Biochemist: The target is a nitroreductase family deazaflavin-dependent oxidoreductase from Cryobacterium: MSFDDRHRQMYSGGRPGRAALRSNRFMGRLAASGLLGWWLIRLDTVNPKSGTPLRLPLVTARVDRRRYVVSMLGQGARWVRNVRAADGRVSIRAGMSRAVQLTEVDVGRRPAIIKNYLQRAPGARPHIPVDKDAPVAEFAAIAADYPVFEIGRVR

The starting binder is a 120-residue nanobody: QLQLVESGGGLVQAGGSMRLSCAASGTGDIGRMGWHRQAPGKQRELVARIGIGSTDYDDSVKGRFTISRDNTKNTVYLQMNSLKVEDTAVYYCAATVSLGTVLPSSVEYWGQGTQVTVSS

Backbone model:
Amino acid sequence: MSFDDRHRQMYSGGRPGRAALRSNRFMGRLAASGLLGWWLIRLDTVNPKSGTPLRLPLVTARVDRRRYVVSMLGQGARWVRNVRAADGRVSIRAGMSRAVQLTEVDVGRRPAIIKNYLQRAPGARPHIPVDKDAPVAEFAAIAADYPVFEIGRVR
Amino acid sequence: QLQLVESGGGLVQAGGSMRLSCAASGTGDIGRMGWHRQAPGKQRELVARIGIGSTDYDDSVKGRFTISRDNTKNTVYLQMNSLKVEDTAVYYCAATVSLGTVLPSSVEYWGQGTQVTVSS
């Protein structure tokens, strides 16, 4: 018995993509409901050129009572581009929708936040090449590749 | 919903070079892409993997193989130089697709494989 065989048996044919889509939609609804508080939120952004909405569930990190979102797919993630184009002014839904200010975090502050994020976001672990239990310092080598935004009030 | 199509395999003399390509089509949040190989009678093993700002190589291919990625085409390449007979295997493209940040796992999609045969 191999790891790959178990994994494939769970997802046959085009089923893995279908299961992923269904799970993503469910997590979006759960995030929007507010039942999980601010652990899981729905981030709502817009494409700056087309105006097309992009809504996705994100697990938040929490360090020193501040909350953050992390791009597990790095600098090229569409939501990151949308956030930067909007100067960080986006909305989230966790029960109620509210406007927020996302402020990009300096690279030097990211290691602790990314480590915390990996404790809370099991789905991100395959995409970030440092073990969740590694010392914070080991995250410094990859920190620049993973944007982090602090969630704040709109001013 | 993701399909992976490999190309570039074939027969090559020892010491020669070969380039494999793998194009991904369909939908999904692709995180990492890479190449695995399976020699006759052996288990499939990782050859090279490329993620966000990182690469990982099996020790047996370091310095000889180079993985690269064109994100505009969702295509990964494996440049294989200084080929040895022991590199003979079926080479499989793989891509890791995220199930979102909550679920603890991702799904790997695999290509059909392309034969690489290195003759002495």

Numbering runs sequentially along each chain, with no antibody scheme. How does the nanobody sit on the target?

Structural biologist: It has no reliable placement. All the structures here are computed, and each effect comes from comparing predicted interfaces, so nothing is measured. We'll judge every design against the best one so far, the reference.

Biochemist: Take S106T in CDR3, where the serine's contacts are still unknown. Would that count as an affinity-maturing mutation?

Structural biologist: Yes, it is predicted to mature affinity, and it becomes the reference. The nanobody now has a defined pose, with T106 grazing target H7 and H127. Such light contact hardly explains the gain, though the branched threonine may steady the loop.

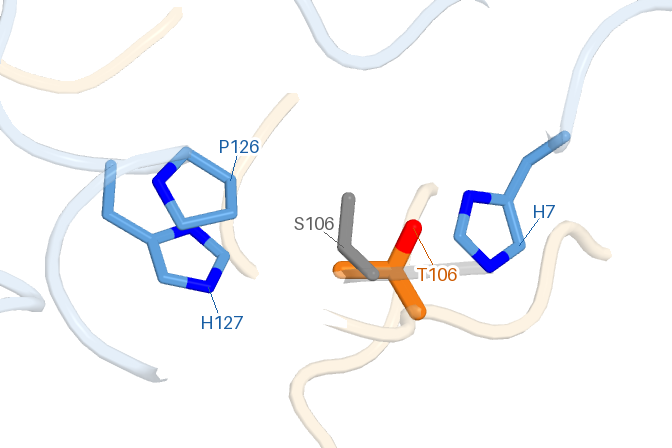
S106T beside target H7, P126 and H127, with the old side chain gray, the new one orange and target residues blue. Throughout, dashed lines are the polar contacts of just the one model drawn; the discussion ignores those that don't recur across predictions.

Biochemist: D29 in CDR1 rests against target L73 and forms a salt bridge with target R78. Suppose D29L were present. Would this be a poorer binder?

Structural biologist: Yes, a poorer one in the prediction, and its placement becomes uncertain. Leucine cannot pair with arginine's charge, which probably accounts for the loss.

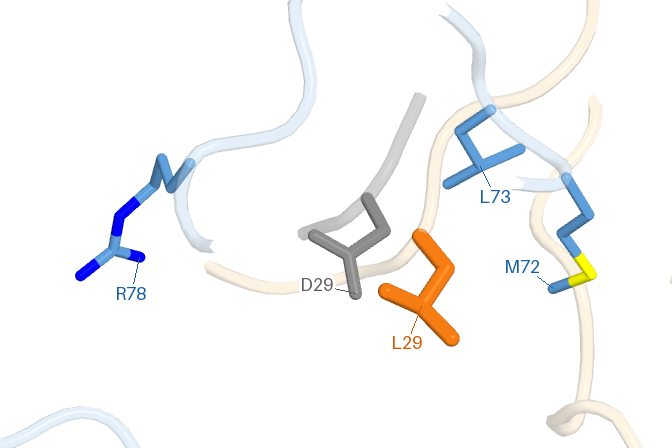
D29L with target M72, L73 and R78.

Biochemist: S54 in CDR2 only brushes target P129. Is S54G expected to enhance or reduce affinity?

Structural biologist: It is expected to reduce it, and no dependable pose remains. That faint contact says little about why, but glycine may make the loop too flexible.

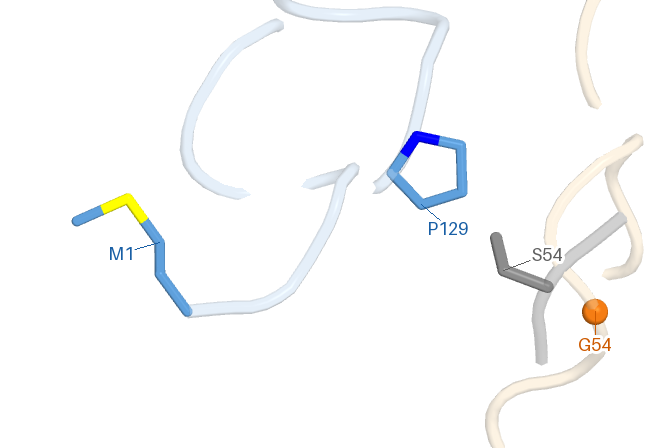
S54G with target M1 and P129.

Biochemist: Nearby, binder I52 lies against target L73 and Y146. Does I52L represent an improvement in binding?

Structural biologist: No, a large predicted regression, without a clear binding mode. The two side chains share size and hydrophobicity, so shape seems to matter: moving the branch point may spoil the fit.

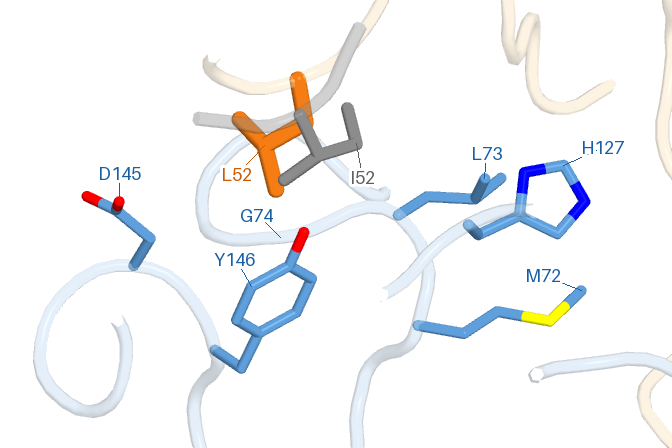
I52L with target L73, G74 and Y146.

Biochemist: G53 in CDR2 just reaches target D145. Does G53K do anything to binding at all?

Structural biologist: Yes, it greatly weakens modelled binding, and the pose is unresolved. Lysine could in principle pair with the aspartate, but this turn may need glycine's backbone freedom or lack room for a side chain.

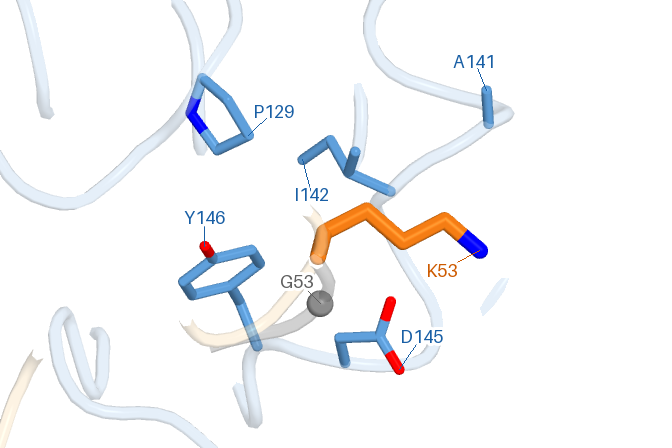
G53K with target I142, D145 and Y146.

Biochemist: Back to binder S54 and its light touch on target P129. In what direction, if any, would S54M move binding?

Structural biologist: Downward, by prediction, with no trustworthy contacts to inspect. Since glycine and methionine both fall short, a small polar side chain may suit this spot.

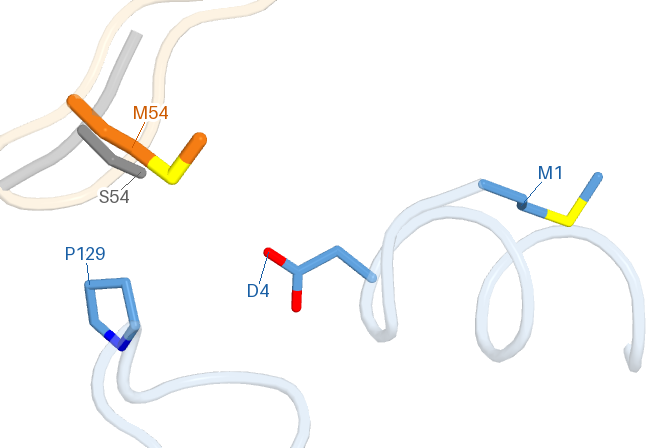
S54M with target M1, D4 and P129.

Biochemist: D29Y replaces the binder aspartate that meets target L73 and R78. Would it be considered affinity-maturing?

Structural biologist: No, it erodes predicted affinity and leaves the docking in doubt. Tyrosine, like leucine, removes the negative charge, again suggesting that the salt bridge helps this reference.

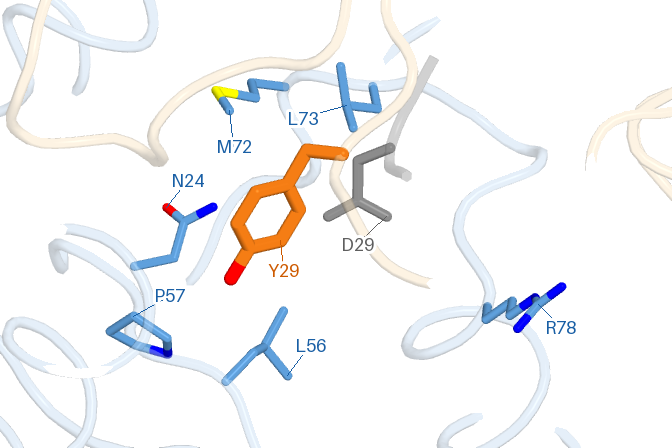
D29Y with target M72, L73 and R78.

Biochemist: T101 in CDR3 contacts target V59 and M72, hydrogen-bonds to the V59 backbone, and shares a backbone-to-backbone hydrogen bond with target G123. Would T101P make a poorer binder?

Structural biologist: No, a far better one is predicted, so the reference becomes S106T+T101P. The pose shifts, and P101 nestles against target P57, L58 and V59, keeping the G123 bond while giving up the one to V59. Its ring probably suits that hydrophobic strand and holds the loop in a useful shape.

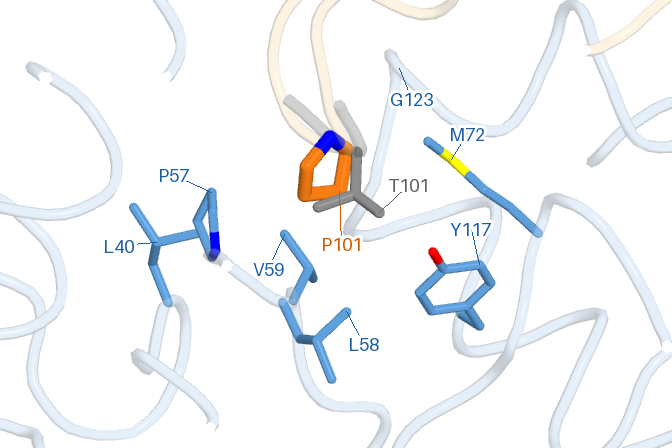
T101P with target P57, L58, V59, M72 and G123.

Biochemist: In this reference, binder T106 leans on target P126. Should T106E be affinity-enhancing or affinity-reducing?

Structural biologist: It is expected to be neither, so T106 stays. In a shifted pose, E106 contacts target M10 and H127 and hydrogen-bonds to the histidine. Binder G53 gains a backbone hydrogen bond to target Y146, while binder S98 loses its contact with target H127. The gains and losses may cancel.

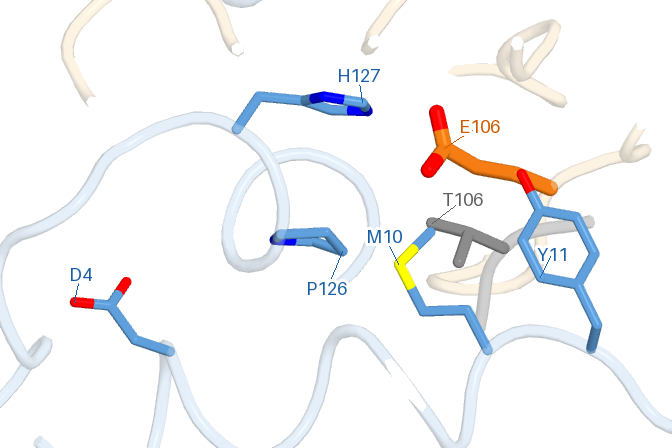
T106E with target M10, P126 and H127.

Biochemist: R32 in CDR1 makes a salt bridge with target D4. Is the R32P design an improvement?

Structural biologist: No, computed binding regresses sharply. The nanobody repositions, with P32 against target M10 and binder I52 picking up target G74. Those contacts apparently cannot replace arginine's long polar reach, and proline may also distort the backbone.

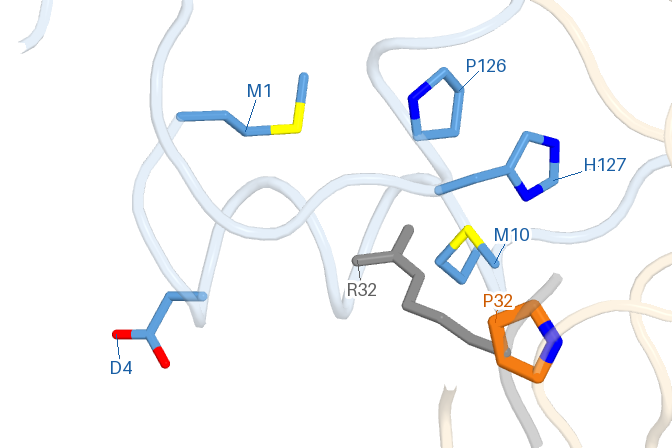
R32P with target D4, M10 and P126.

Biochemist: V107 in CDR3 sits against target P16. Does V107T affect binding at all?

Structural biologist: Not really, it's predicted to be neutral, and the reference keeps valine. Threonine has nearly the same shape and still meets target P16, which likely explains the tolerance.

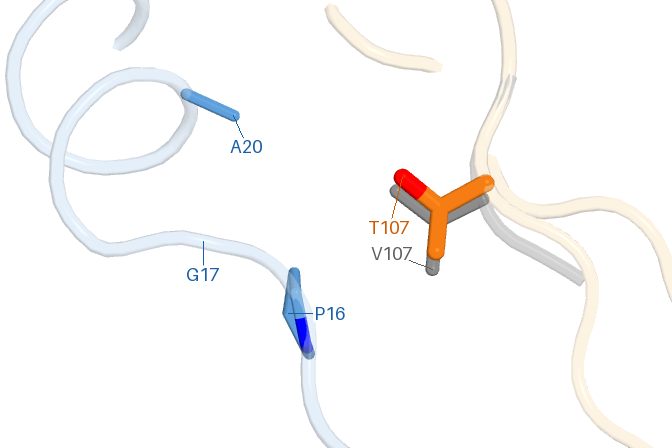
V107T with target P16, G17 and A20.

Biochemist: Binder P101 lies along target P57, L58 and V59, with its backbone bonded to target G123. Which way, if any, would P101I move binding?

Structural biologist: Steeply downward in the prediction, and the nanobody has no settled position. Isoleucine is hydrophobic too, so that property alone seems insufficient.

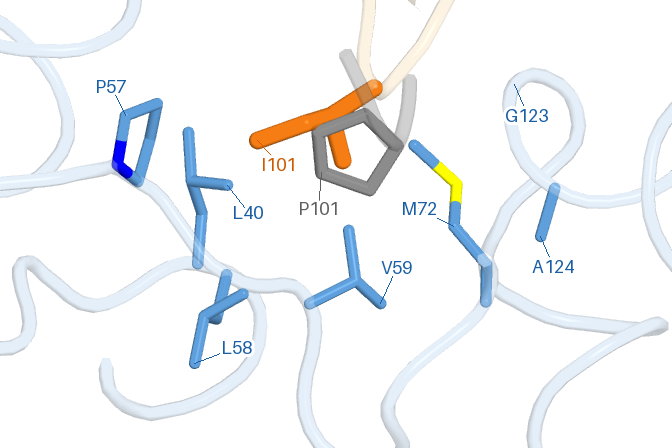
P101I with target P57, L58, V59 and G123.

Biochemist: And P101L, replacing the same proline on that target strand? Would it mature affinity?

Structural biologist: No, it severely erodes predicted affinity, again without a credible pose. With threonine, isoleucine and leucine all well behind, proline's compact ring and restricted backbone look like the important features.

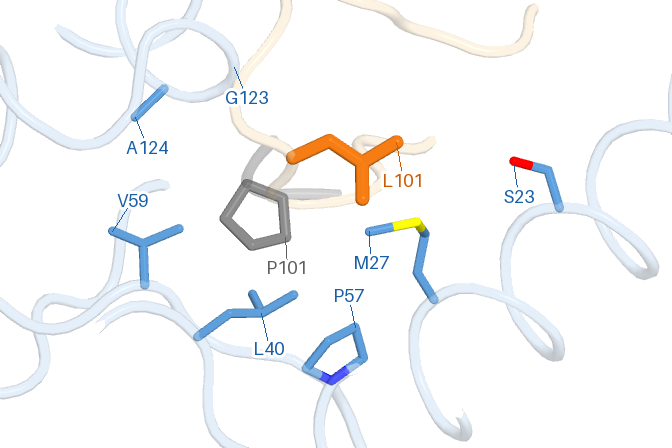
P101L with target L40, P57, V59 and G123.

Biochemist: S98 in CDR3 touches target H127. Suppose S98D were present. Would the nanobody bind more poorly?

Structural biologist: Yes, much more poorly as modelled, and its contacts can no longer be assigned. A larger, charged group may be costly to bury where serine fits.

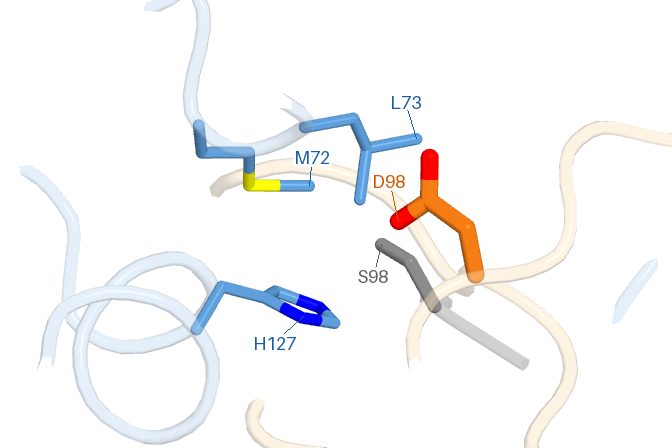
S98D with target M72, L73 and H127.

Biochemist: Binder I52 still rests on target L73 and Y146. Is I52P expected to enhance affinity or reduce it?

Structural biologist: It is expected to enhance it, and it joins the reference. P52 keeps both contacts and adds target G74, while the backbone of binder G53 gains a hydrogen bond to target Y146. Proline plausibly shapes the turn so that its neighbour can make that bond.

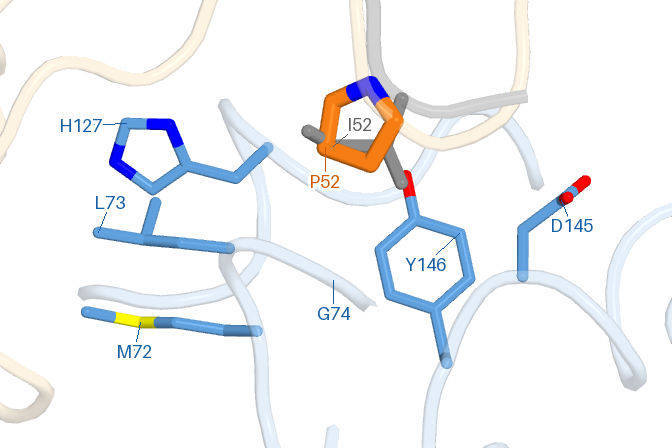
I52P with target L73, G74 and Y146.

Biochemist: With binder P52 now against target L73, G74 and Y146, does P52Y improve binding?

Structural biologist: No, it is a large predicted regression. The pose moves, and Y52 contacts target L73, G74 and G76. Target Y146 loses both its packing against this position and its hydrogen bond with binder G53, so the bulky ring probably displaces the turn.

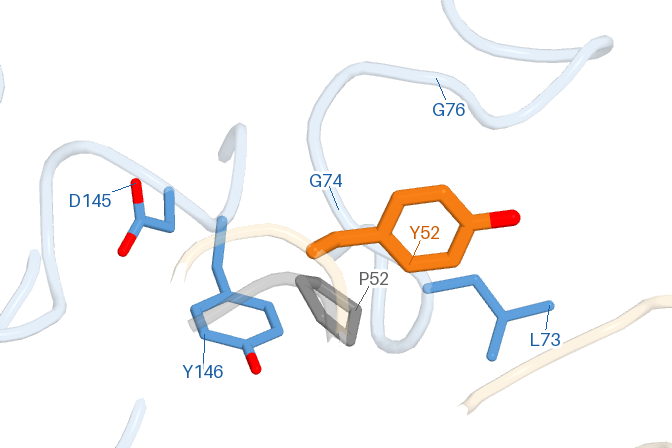
P52Y with target L73, G74, G76 and Y146.

Biochemist: Which design comes out best overall?

Structural biologist: I52P+T101P+S106T, which is predicted to bind far better than the start, although its interface is modelled with only moderate confidence. Its sequence is: QLQLVESGGGLVQAGGSMRLSCAASGTGDIGRMGWHRQAPGKQRELVARIGPGSTDYDDSVKGRFTISRDNTKNTVYLQMNSLKVEDTAVYYCAATVSLGPVLPSTVEYWGQGTQVTVSS

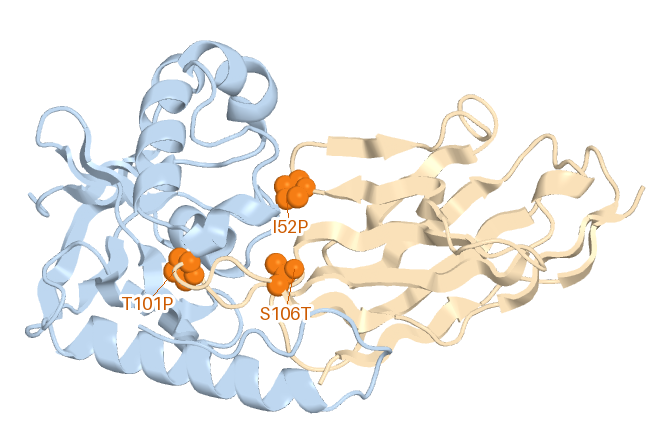
The whole final complex, with the target pale blue, the binder pale orange and the side chains that differ from the start as orange spheres.

Biochemist: So what does this target want from a binder?

Structural biologist: The predictions favor compact, constrained loops that fit hydrophobic patches and make backbone hydrogen bonds. In CDR3, proline at 101 brings the largest gain, lying on target P57, L58 and V59. Binder V102 meets target M27, W39 and L40, and both residues bond to the target's G123 backbone. Binder L99 and P104 touch target A20 and P122 respectively, though no mutation tests them or V102. Binder position 98, against target L73 and H127, favors serine over aspartate. There is more latitude at binder 106, which takes threonine or glutamate, and 107, which takes valine or threonine.

In CDR2, they favor proline at 52 and glycine at 53 beside target Y146, and serine at 54 on target P129. In CDR1, they favor keeping D29 and R32. Neither salt bridge persists in the final complex, where D29 rests on target L73 and R32 hydrogen-bonds to the target's P126 backbone, so charge may be only part of their role.

The binder mutations to avoid most are leucine or tyrosine at 52, lysine at 53, aspartate at 98, isoleucine or leucine at 101, and proline at 32. Proline appears to help only where its shape suits both the loop and the surface it meets.